# Substitutions in a nanobody designed against an anti-anti-sigma factor

The target was an anti-anti-sigma factor from Actinomycetospora, or possibly one domain of it.

Target sequence: MDVHPRAVRIRMYGDLDAGAAPRLHRVLTDTIAQVVEGPRTSVVRMTIDLEAVDLLAAAGMTVLLRARGVAESHGLDWVVCVNPRGRRALTMAGLDGALLLRR

Starting nanobody, numbered sequentially along the chain: EVKLVESGGGLVQPGGSLRLSCAASGSIFIMSVMGWYRQTPGKQRDLVADIRIDGSTRYGDSVKGRFTISRDNTKNTVYLQMNSLKPEDTAVYYCYGWDSEDFIYWGQGTQVTVSS

Backbone model:
Amino acid sequence: MDVHPRAVRIRMYGDLDAGAAPRLHRVLTDTIAQVVEGPRTSVVRMTIDLEAVDLLAAAGMTVLLRARGVAESHGLDWVVCVNPRGRRALTMAGLDGALLLRR
Amino acid sequence: EVKLVESGGGLVQPGGSLRLSCAASGSIFIMSVMGWYRQTPGKQRDLVADIRIDGSTRYGDSVKGRFTISRDNTKNTVYLQMNSLKPEDTAVYYCYGWDSEDFIYWGQGTQVTVSS
Repeated sequence: MDVHPRAVRIRMYGDLDAGAAPRLHRVLTDTIAQVVEGPRTSVVRMTIDLEAVDLLAAAGMTVLLRARGVAESHGLDWVVCVNPRGRRALTMAGLDGALLLRR
Repeated sequence: EVKLVESGGGLVQPGGSLRLSCAASGSIFIMSVMGWYRQTPGKQRDLVADIRIDGSTRYGDSVKGRFTISRDNTKNTVYLQMNSLKPEDTAVYYCYGWDSEDFIYWGQGTQVTVSS
């Protein structure tokens, strides 16, 4: 019996560009499904660890935004961790408020 | 980098059997949960089976009694014995694992095709 909030963490590597977008989409949607129906149904937070990501491109940002919407529709908190390059990319795109604000 | 590597898929006739394996490499932790989801074209993903480190298991309704999941903790490997295979079992089977630090990992998938 688990009475404390739990998190799921996903670590990504390499470039999150148009070529990686389908895999990123699959990983995120499958993880949300796991949280909803899987062995860890007490999860209340989804943490996306992008600190090892070399390039965070617009296609990757789009997938992250869509997945955040799906996660929030299931009551999950959404947290993204980025390295300094990723933070600059999000800021230049105007998406740092949309992707980094929630804990 | 932690990687999940699936093997054992292929083509089999109805009523046949296959054994899938999935090994977690690069992890310093024994996985707390390992298991399988499958993707049928045009359908939502289904839970197939998963197994916790203590040996407790969970099965999807459509595979109960036909599939058996097991694990070897010394190799960080999960196995899926699939018996009495049916055409509706045709799918891409994705291994997944949770480590003790709450990270989840996904394999690239292995194709299983059941057809005469």

All structures and effects described here were computed, and none was measured by experiment.

## CDR3 and the target strand around R9

The W98->S/D99->Y mutant was predicted to bind the target far worse than the starting design, which served as the first template. In the binder's CDR3, W98 had rested against target V8 and R40 and formed a hydrogen bond to target Q34, while D99 had made no lasting contact. The mutant could not be placed on the target with confidence. Loss of the large indole ring was the likelier cause, although the substitutions were not tested separately.

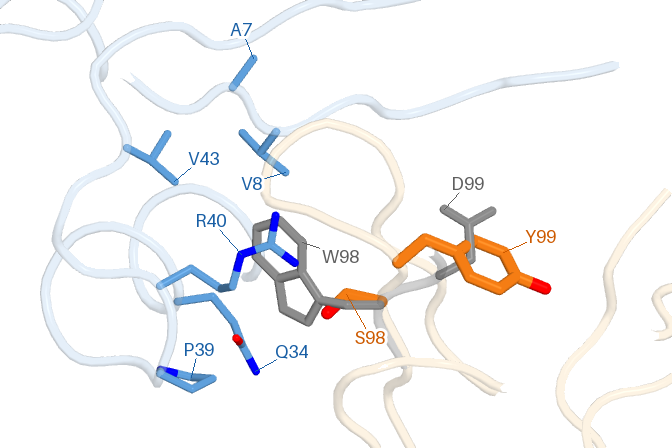
W98->S/D99->Y laid onto the template's pose near target V8, Q34 and R40, with old side chains in gray, new ones in orange and target residues in blue. The close-ups each come from a single predicted structure, whose polar contacts are dashed; the description keeps to bonds found in a majority of the models.

The change Y96->T/F103->D was predicted to be strongly destabilizing for binding. Binder Y96 had leaned on Q34 in the target helix, and binder F103 had covered R9, I10 and R11 on the target strand. No reliable complex emerged with both rings gone. Aspartate might seem suited to the neighboring arginines, but it offers little surface to lay against their long side chains.

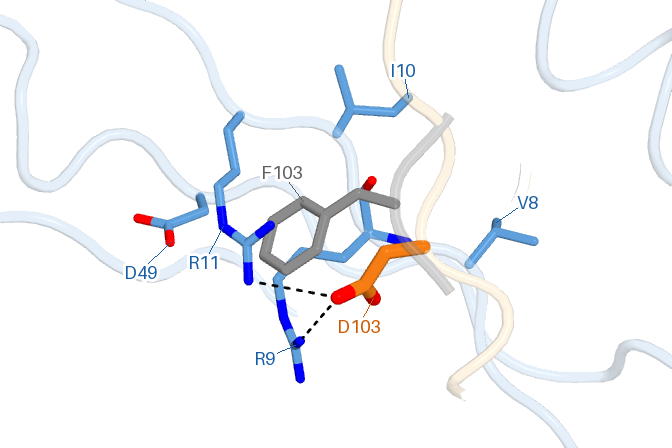
F103->D beside target R9, I10, R11 and D49.

Binding to the target under I104->E was predicted to be severely impaired. Binder I104 had fitted against target V8 and T31, between strand and helix, while its main chain hydrogen-bonded to that of target R9. The model found no dependable pose for the glutamate mutant. This single substitution suggested that the site needed a nonpolar side chain, since a carboxylate there would shed water without an obvious partner to compensate.

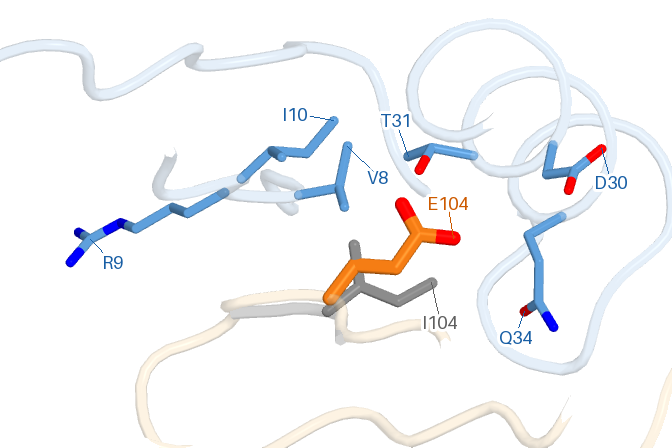
I104->E laid onto the template's pose near target V8, R9 and T31.

The W98->E/F103->E mutant was expected to bind far more weakly. It removed both the binder's tryptophan from target V8, Q34 and R40 and its phenylalanine from target R9, I10 and R11, and its position on the target became uncertain. Although each glutamate replaced a residue that had touched arginine, opposite charge apparently could not make up for the combined loss of aromatic packing.

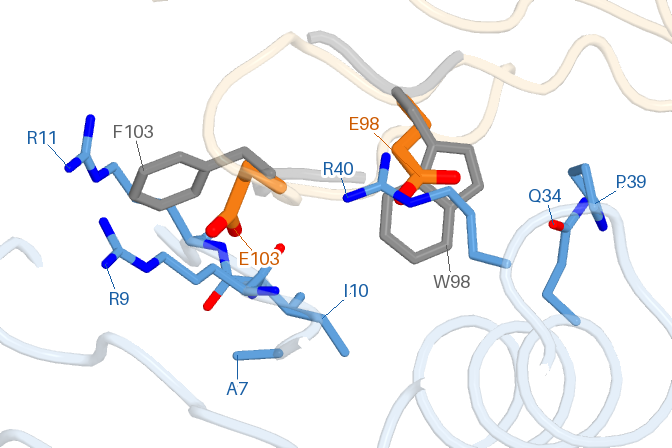
W98->E/F103->E laid onto the template's pose near target R9, R11, Q34 and R40.

The change D102->N/F103->Y was predicted to be stabilizing for binding. Binder D102 had formed a salt bridge with target R40. Asparagine replaced this with a hydrogen bond, added another to the backbone of target A7, and kept the main-chain pairing with target R9. Binder Y103 no longer packed against target I10, but stayed on R9 and R11 and gained a hydrogen bond to R11.

Both substitutions roughly preserved side-chain shape while adding a hydrogen-bond donor, which plausibly suited this polar strand. Their separate contributions were unknown, and the double mutant became the template.

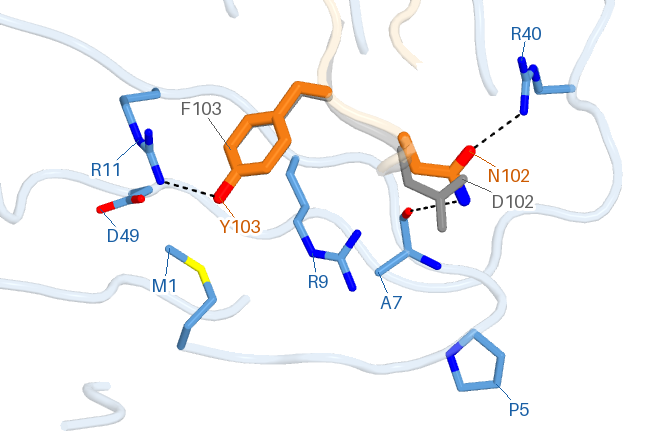
D102->N/F103->Y beside target A7, R9, R11 and R40.

## The target's R40 loop and the adjoining strand

Binding under D50->E was predicted to be improved. In the binder's CDR2, D50 had only grazed target P39, whereas glutamate, longer by one methylene group, reached target R40 and formed a salt bridge. That reach probably explained the gain.

Nearby contacts also shifted. Binder W98 picked up target V35, and binder Y103 gained a hydrogen bond to target D49. Target R40 lost its hydrogen bond to binder N102 and now lay near the positive charge of binder R58. E50 was carried forward in the template.

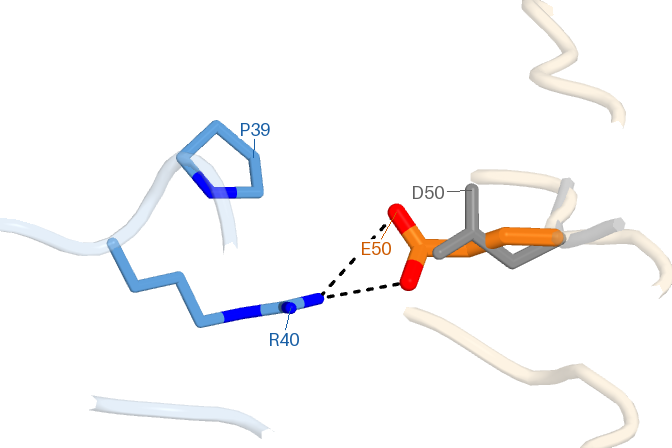
D50->E beside target P39 and R40.

The N102->T mutant was predicted to bind much worse. In the template, binder N102 had hydrogen-bonded to the backbone of target P5 and A7, in addition to its main-chain pairing with target R9. Threonine left no convincing bound arrangement. Its shorter, branched side chain probably could not reproduce the bonds made by the amide, and it may also have disturbed the shape of CDR3.

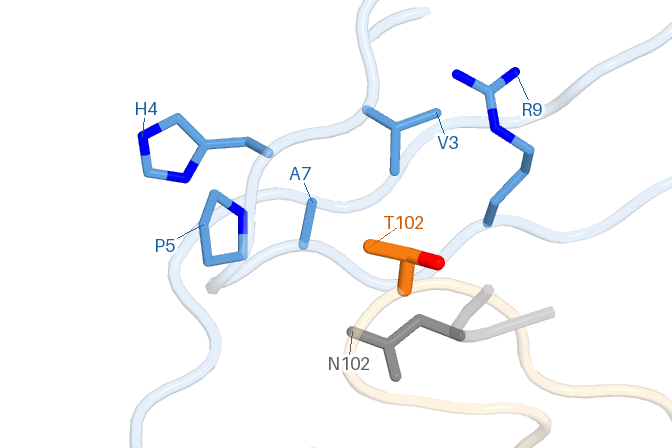
N102->T beside target P5, A7 and R9.

The change Y96->S/Y103->Q was computed to be highly destabilizing. Serine removed the binder's ring from target Q34. Glutamine replaced the ring that had lain on target R9 and R11 and hydrogen-bonded to R11 and D49. The complex could no longer be modelled reliably. Both new residues could form hydrogen bonds, which suggested that polarity alone did not replace the two tyrosines.

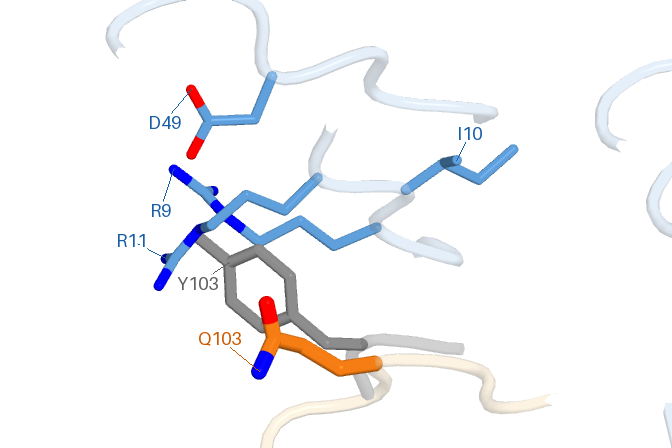
Y103->Q beside target R9, R11 and D49.

Binding under E101->D/Y103->K was predicted to be greatly impaired, and no pose could be assigned with confidence. Binder E101 had contacted target R9 through a hydrogen bond involving the backbone, and aspartate kept its charge on a shorter side chain. Lysine was the more drastic substitution, removing the ring and hydroxyl of binder Y103 and introducing positive charge beside target R9 and R11. Repulsion was plausible, but a contribution from D101 could not be excluded.

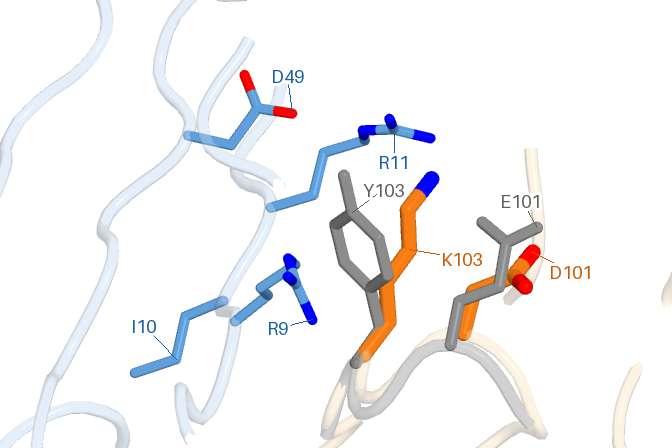
E101->D/Y103->K laid onto the template's pose near target R9, R11 and D49.

## The CDRs beside the target's loops and N terminus

The V33->I/R58->L mutant was predicted to bind the target far better. In CDR1, binder residue 33 only brushed target R40, whether as valine or as isoleucine. In CDR2, binder R58 had packed against target P39 while holding its positive charge close to target R40. Leucine kept the proline contact and removed the like charge, and binder W98 additionally came to rest on target P5.

Relief of repulsion beside the E50 salt bridge was the most natural interpretation, although neither substitution was examined alone. Both entered the template.

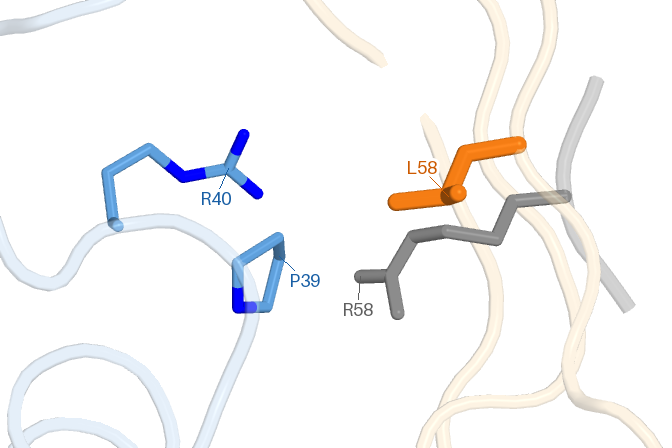
R58->L beside target P39 and R40.

The change R52->K/E101->L was predicted to be strongly destabilizing for binding. Binder R52 had lain against target M1, with its charge near target R40, and binder E101 had only a slight contact with target R9 in this template. Lysine retained the positive charge at 52, while leucine removed the negative charge at 101. The mutant gave no trustworthy pose, and this pair alone could not show which substitution was responsible.

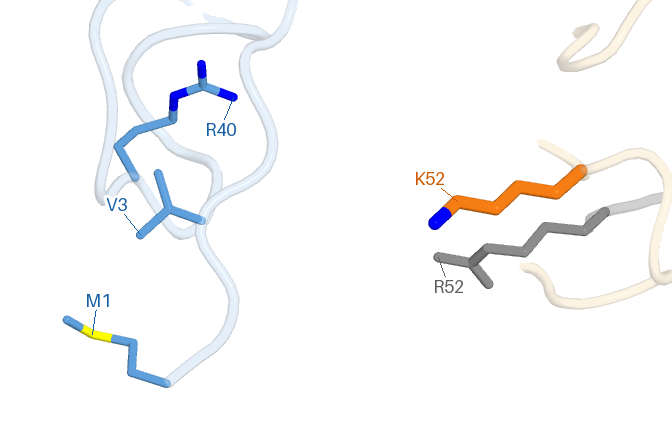
R52->K beside target M1, V3 and R40.

Binding under E101->L alone was predicted to be severely impaired. Binder L101 made a backbone hydrogen bond to target R9, and binder N102 bonded to the backbone of target A7. Binder W98, however, shifted onto target Q34 and away from P5 and V35.

This substitution was therefore sufficient for a large predicted loss without R52->K. The slight contact of E101 did not explain so large an effect. Its charge may have complemented the arginine-rich target strand, or it may have helped CDR3 hold W98 in place.

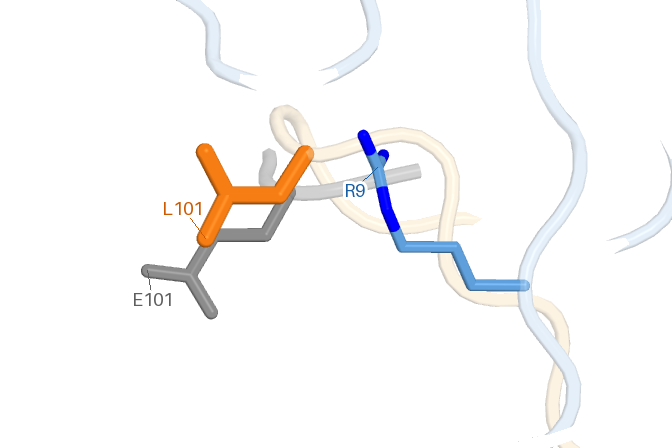
E101->L beside target R9.

The D54->E/N102->R mutant was expected to bind far worse. Binder D54 in CDR2 had scarcely reached target M1, and glutamate was a conservative replacement. Arginine, by contrast, put a long, positive side chain where the binder's main chain paired with target R9. No well-defined complex was obtained. Crowding or repulsion at 102 seemed the likelier cause, though it was not isolated.

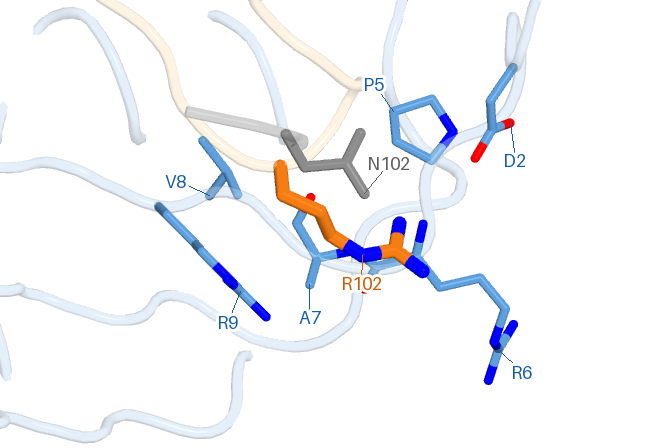
N102->R laid onto the template's pose near target P5, A7 and R9.

## The target helix at Q34 and the surrounding contacts

The change S32->H/Y96->M was predicted to be destabilizing for binding. Histidine in the binder's CDR1 rested on target M1, as serine had. Methionine at 96 made only glancing contact with target Q34 and R40, where tyrosine had packed against Q34. Target Q34 also lost its hydrogen bond to binder W98 and formed one with framework Y37 instead. The flexible methionine may have supported Q34 less well than a flat ring, although H32 could also have contributed.

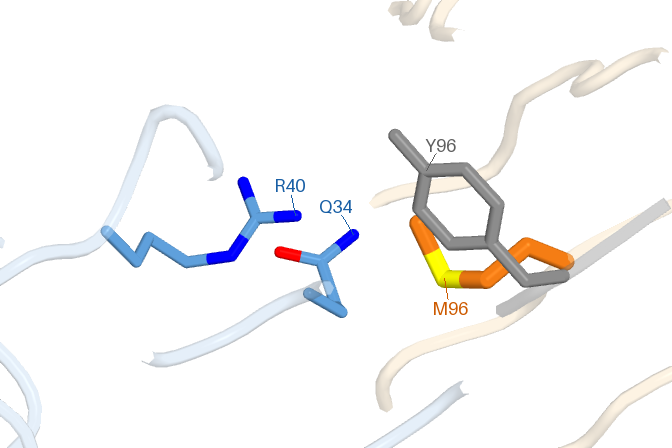
Y96->M beside target Q34 and R40.

Binding under W98->E/N102->D was predicted to be greatly impaired, with the docking left unresolved. In this template, binder W98 had spanned target P5, V8, V35 and R40 and hydrogen-bonded to Q34, while binder N102 had paired with the backbone of target R9. Aspartate at 102 had been compatible with that pairing in the starting design. Suspicion therefore fell mainly on placing glutamate in the largely nonpolar site of the tryptophan.

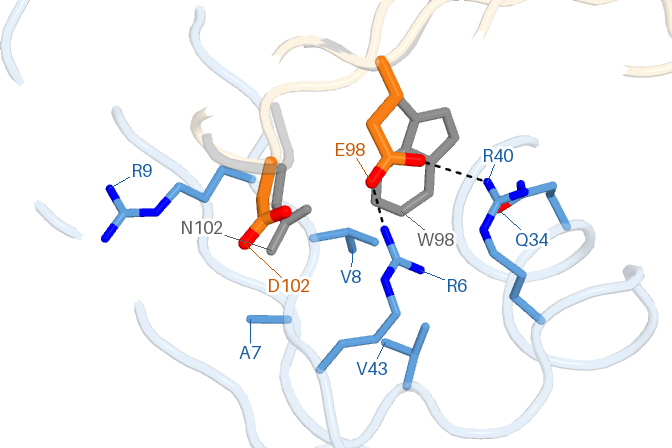
W98->E/N102->D beside target V8, R9, Q34 and R40.

The I33->M/Y103->V mutant was predicted to bind much more weakly. Methionine at binder position 33 lost the marginal contact with target R40. Valine at 103 still touched target R9, but gave up the packing on R11 and the hydrogen bonds to R11 and D49. Binder W98 also parted from target P5. The lost contacts pointed mostly to position 103, where a small aliphatic group probably could not span both arginines.

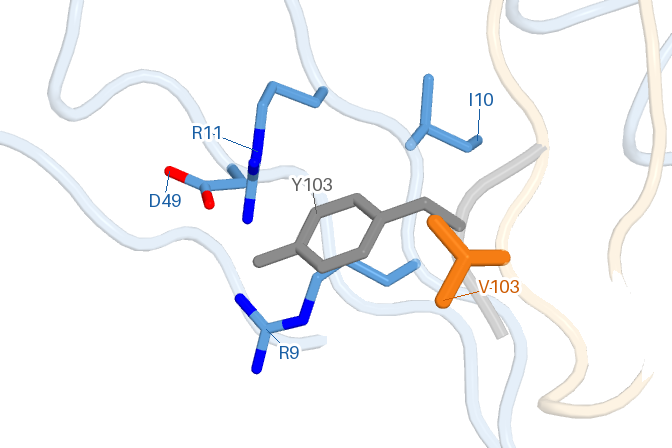
Y103->V beside target R9, R11 and D49.

The change D54->T/Y96->L was computed to be destabilizing. Threonine at binder position 54 lost the faint contact with target M1, while leucine at 96 still packed against target Q34. Nevertheless, Q34 again switched its hydrogen bond from binder W98 to binder Y37. Since the same switch had accompanied methionine at 96, tyrosine may have helped orient Q34 toward the tryptophan. Both mutants carried a second substitution, so this remained an inference.

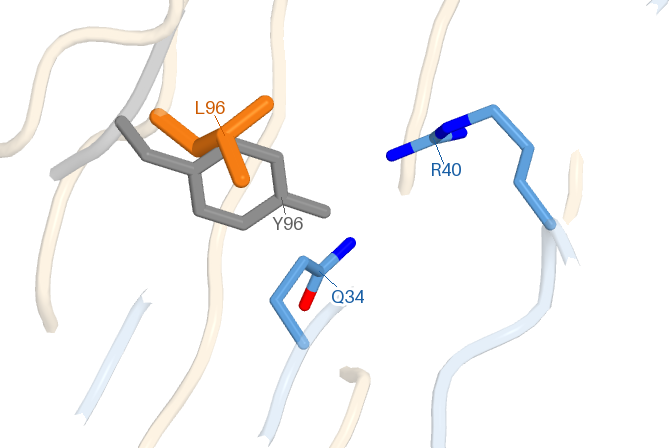
Y96->L beside target Q34 and R40.

Binding under I33->W/D54->Q was predicted to be severely impaired. Tryptophan at binder position 33 exchanged the slight contact with target R40 for equally slight ones with target D2, V3 and P5. Glutamine at 54 had no consistent partner. Binder R52 no longer lay near the like charge of target R40, which should if anything have helped. The contacts thus did not account for the loss, though the bulky indole may have been hard to accommodate.

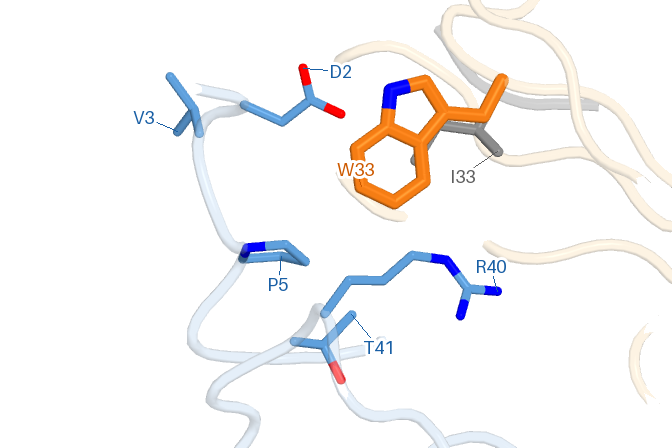
I33->W beside target D2, V3, P5 and R40.

The E101->F mutant was predicted to bind the target far worse. Where binder E101 had just grazed target R9, phenylalanine made a backbone hydrogen bond to it, but binder W98 lost both its hydrogen bond to target Q34 and its packing on V35. Leucine and phenylalanine had thus each removed the charge at 101 and each disturbed W98, consistent with an indirect role for the glutamate.

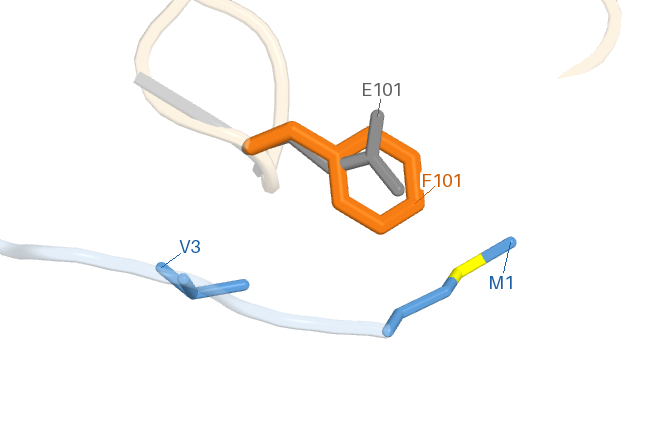
E101->F shown with target M1 and V3.

## What the target wanted from a binder

The best design was the template carrying V33->I/D50->E/R58->L/D102->N/F103->Y. It was predicted to bind far better than the starting nanobody, and its interface was modelled with confidence.

Final sequence: EVKLVESGGGLVQPGGSLRLSCAASGSIFIMSIMGWYRQTPGKQRDLVAEIRIDGSTLYGDSVKGRFTISRDNTKNTVYLQMNSLKPEDTAVYYCYGWDSENYIYWGQGTQVTVSS

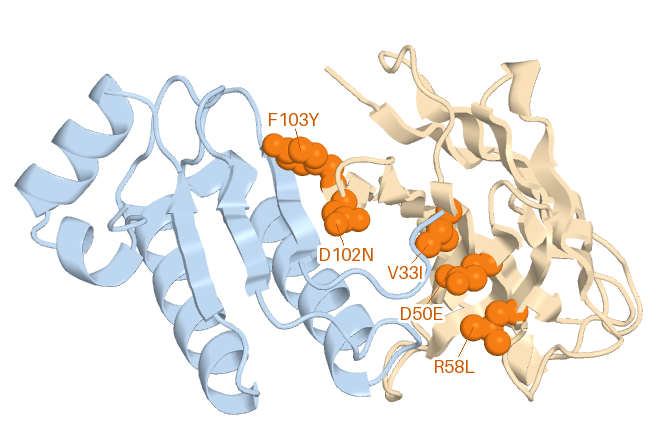
The whole final complex, with the target in pale blue, the binder in pale orange and the side chains that differ from the start as orange spheres.

The predictions favored a binder whose CDR3 paired its main chain with target R9 through positions 102 and 104. The preferred side chains were asparagine at 102, tyrosine at 103 to cover target R9 and R11 and bond to R11 and D49, and nonpolar isoleucine at 104 against target V8. They also favored tryptophan at 98 among target P5, V8, V35 and R40, tyrosine at 96 against target Q34, and glutamate at 101 despite its slight contact. The evidence for positions 96, 98 and 103 came only from double mutants.

At the target's P39 and R40, the predictions favored an acid long enough to form a salt bridge from binder position 50 and, in company with I33, an uncharged leucine at 58. The binder's framework also met the target helix, with R45 on D30, W106 on V27, D30 and T31, and Y94, G107 and Q108 at R26, but these positions were never varied.

The predictions argued against replacing the CDR3 aromatics with small or charged residues, placing an acid at 104, threonine at 102 or a large hydrophobic residue at 101, and, less directly, adding positive charge beside the target's arginines. On this arginine-rich surface, an added acid was favored where it extended an existing charge toward a partner, and disfavored wherever it displaced a well-packed side chain.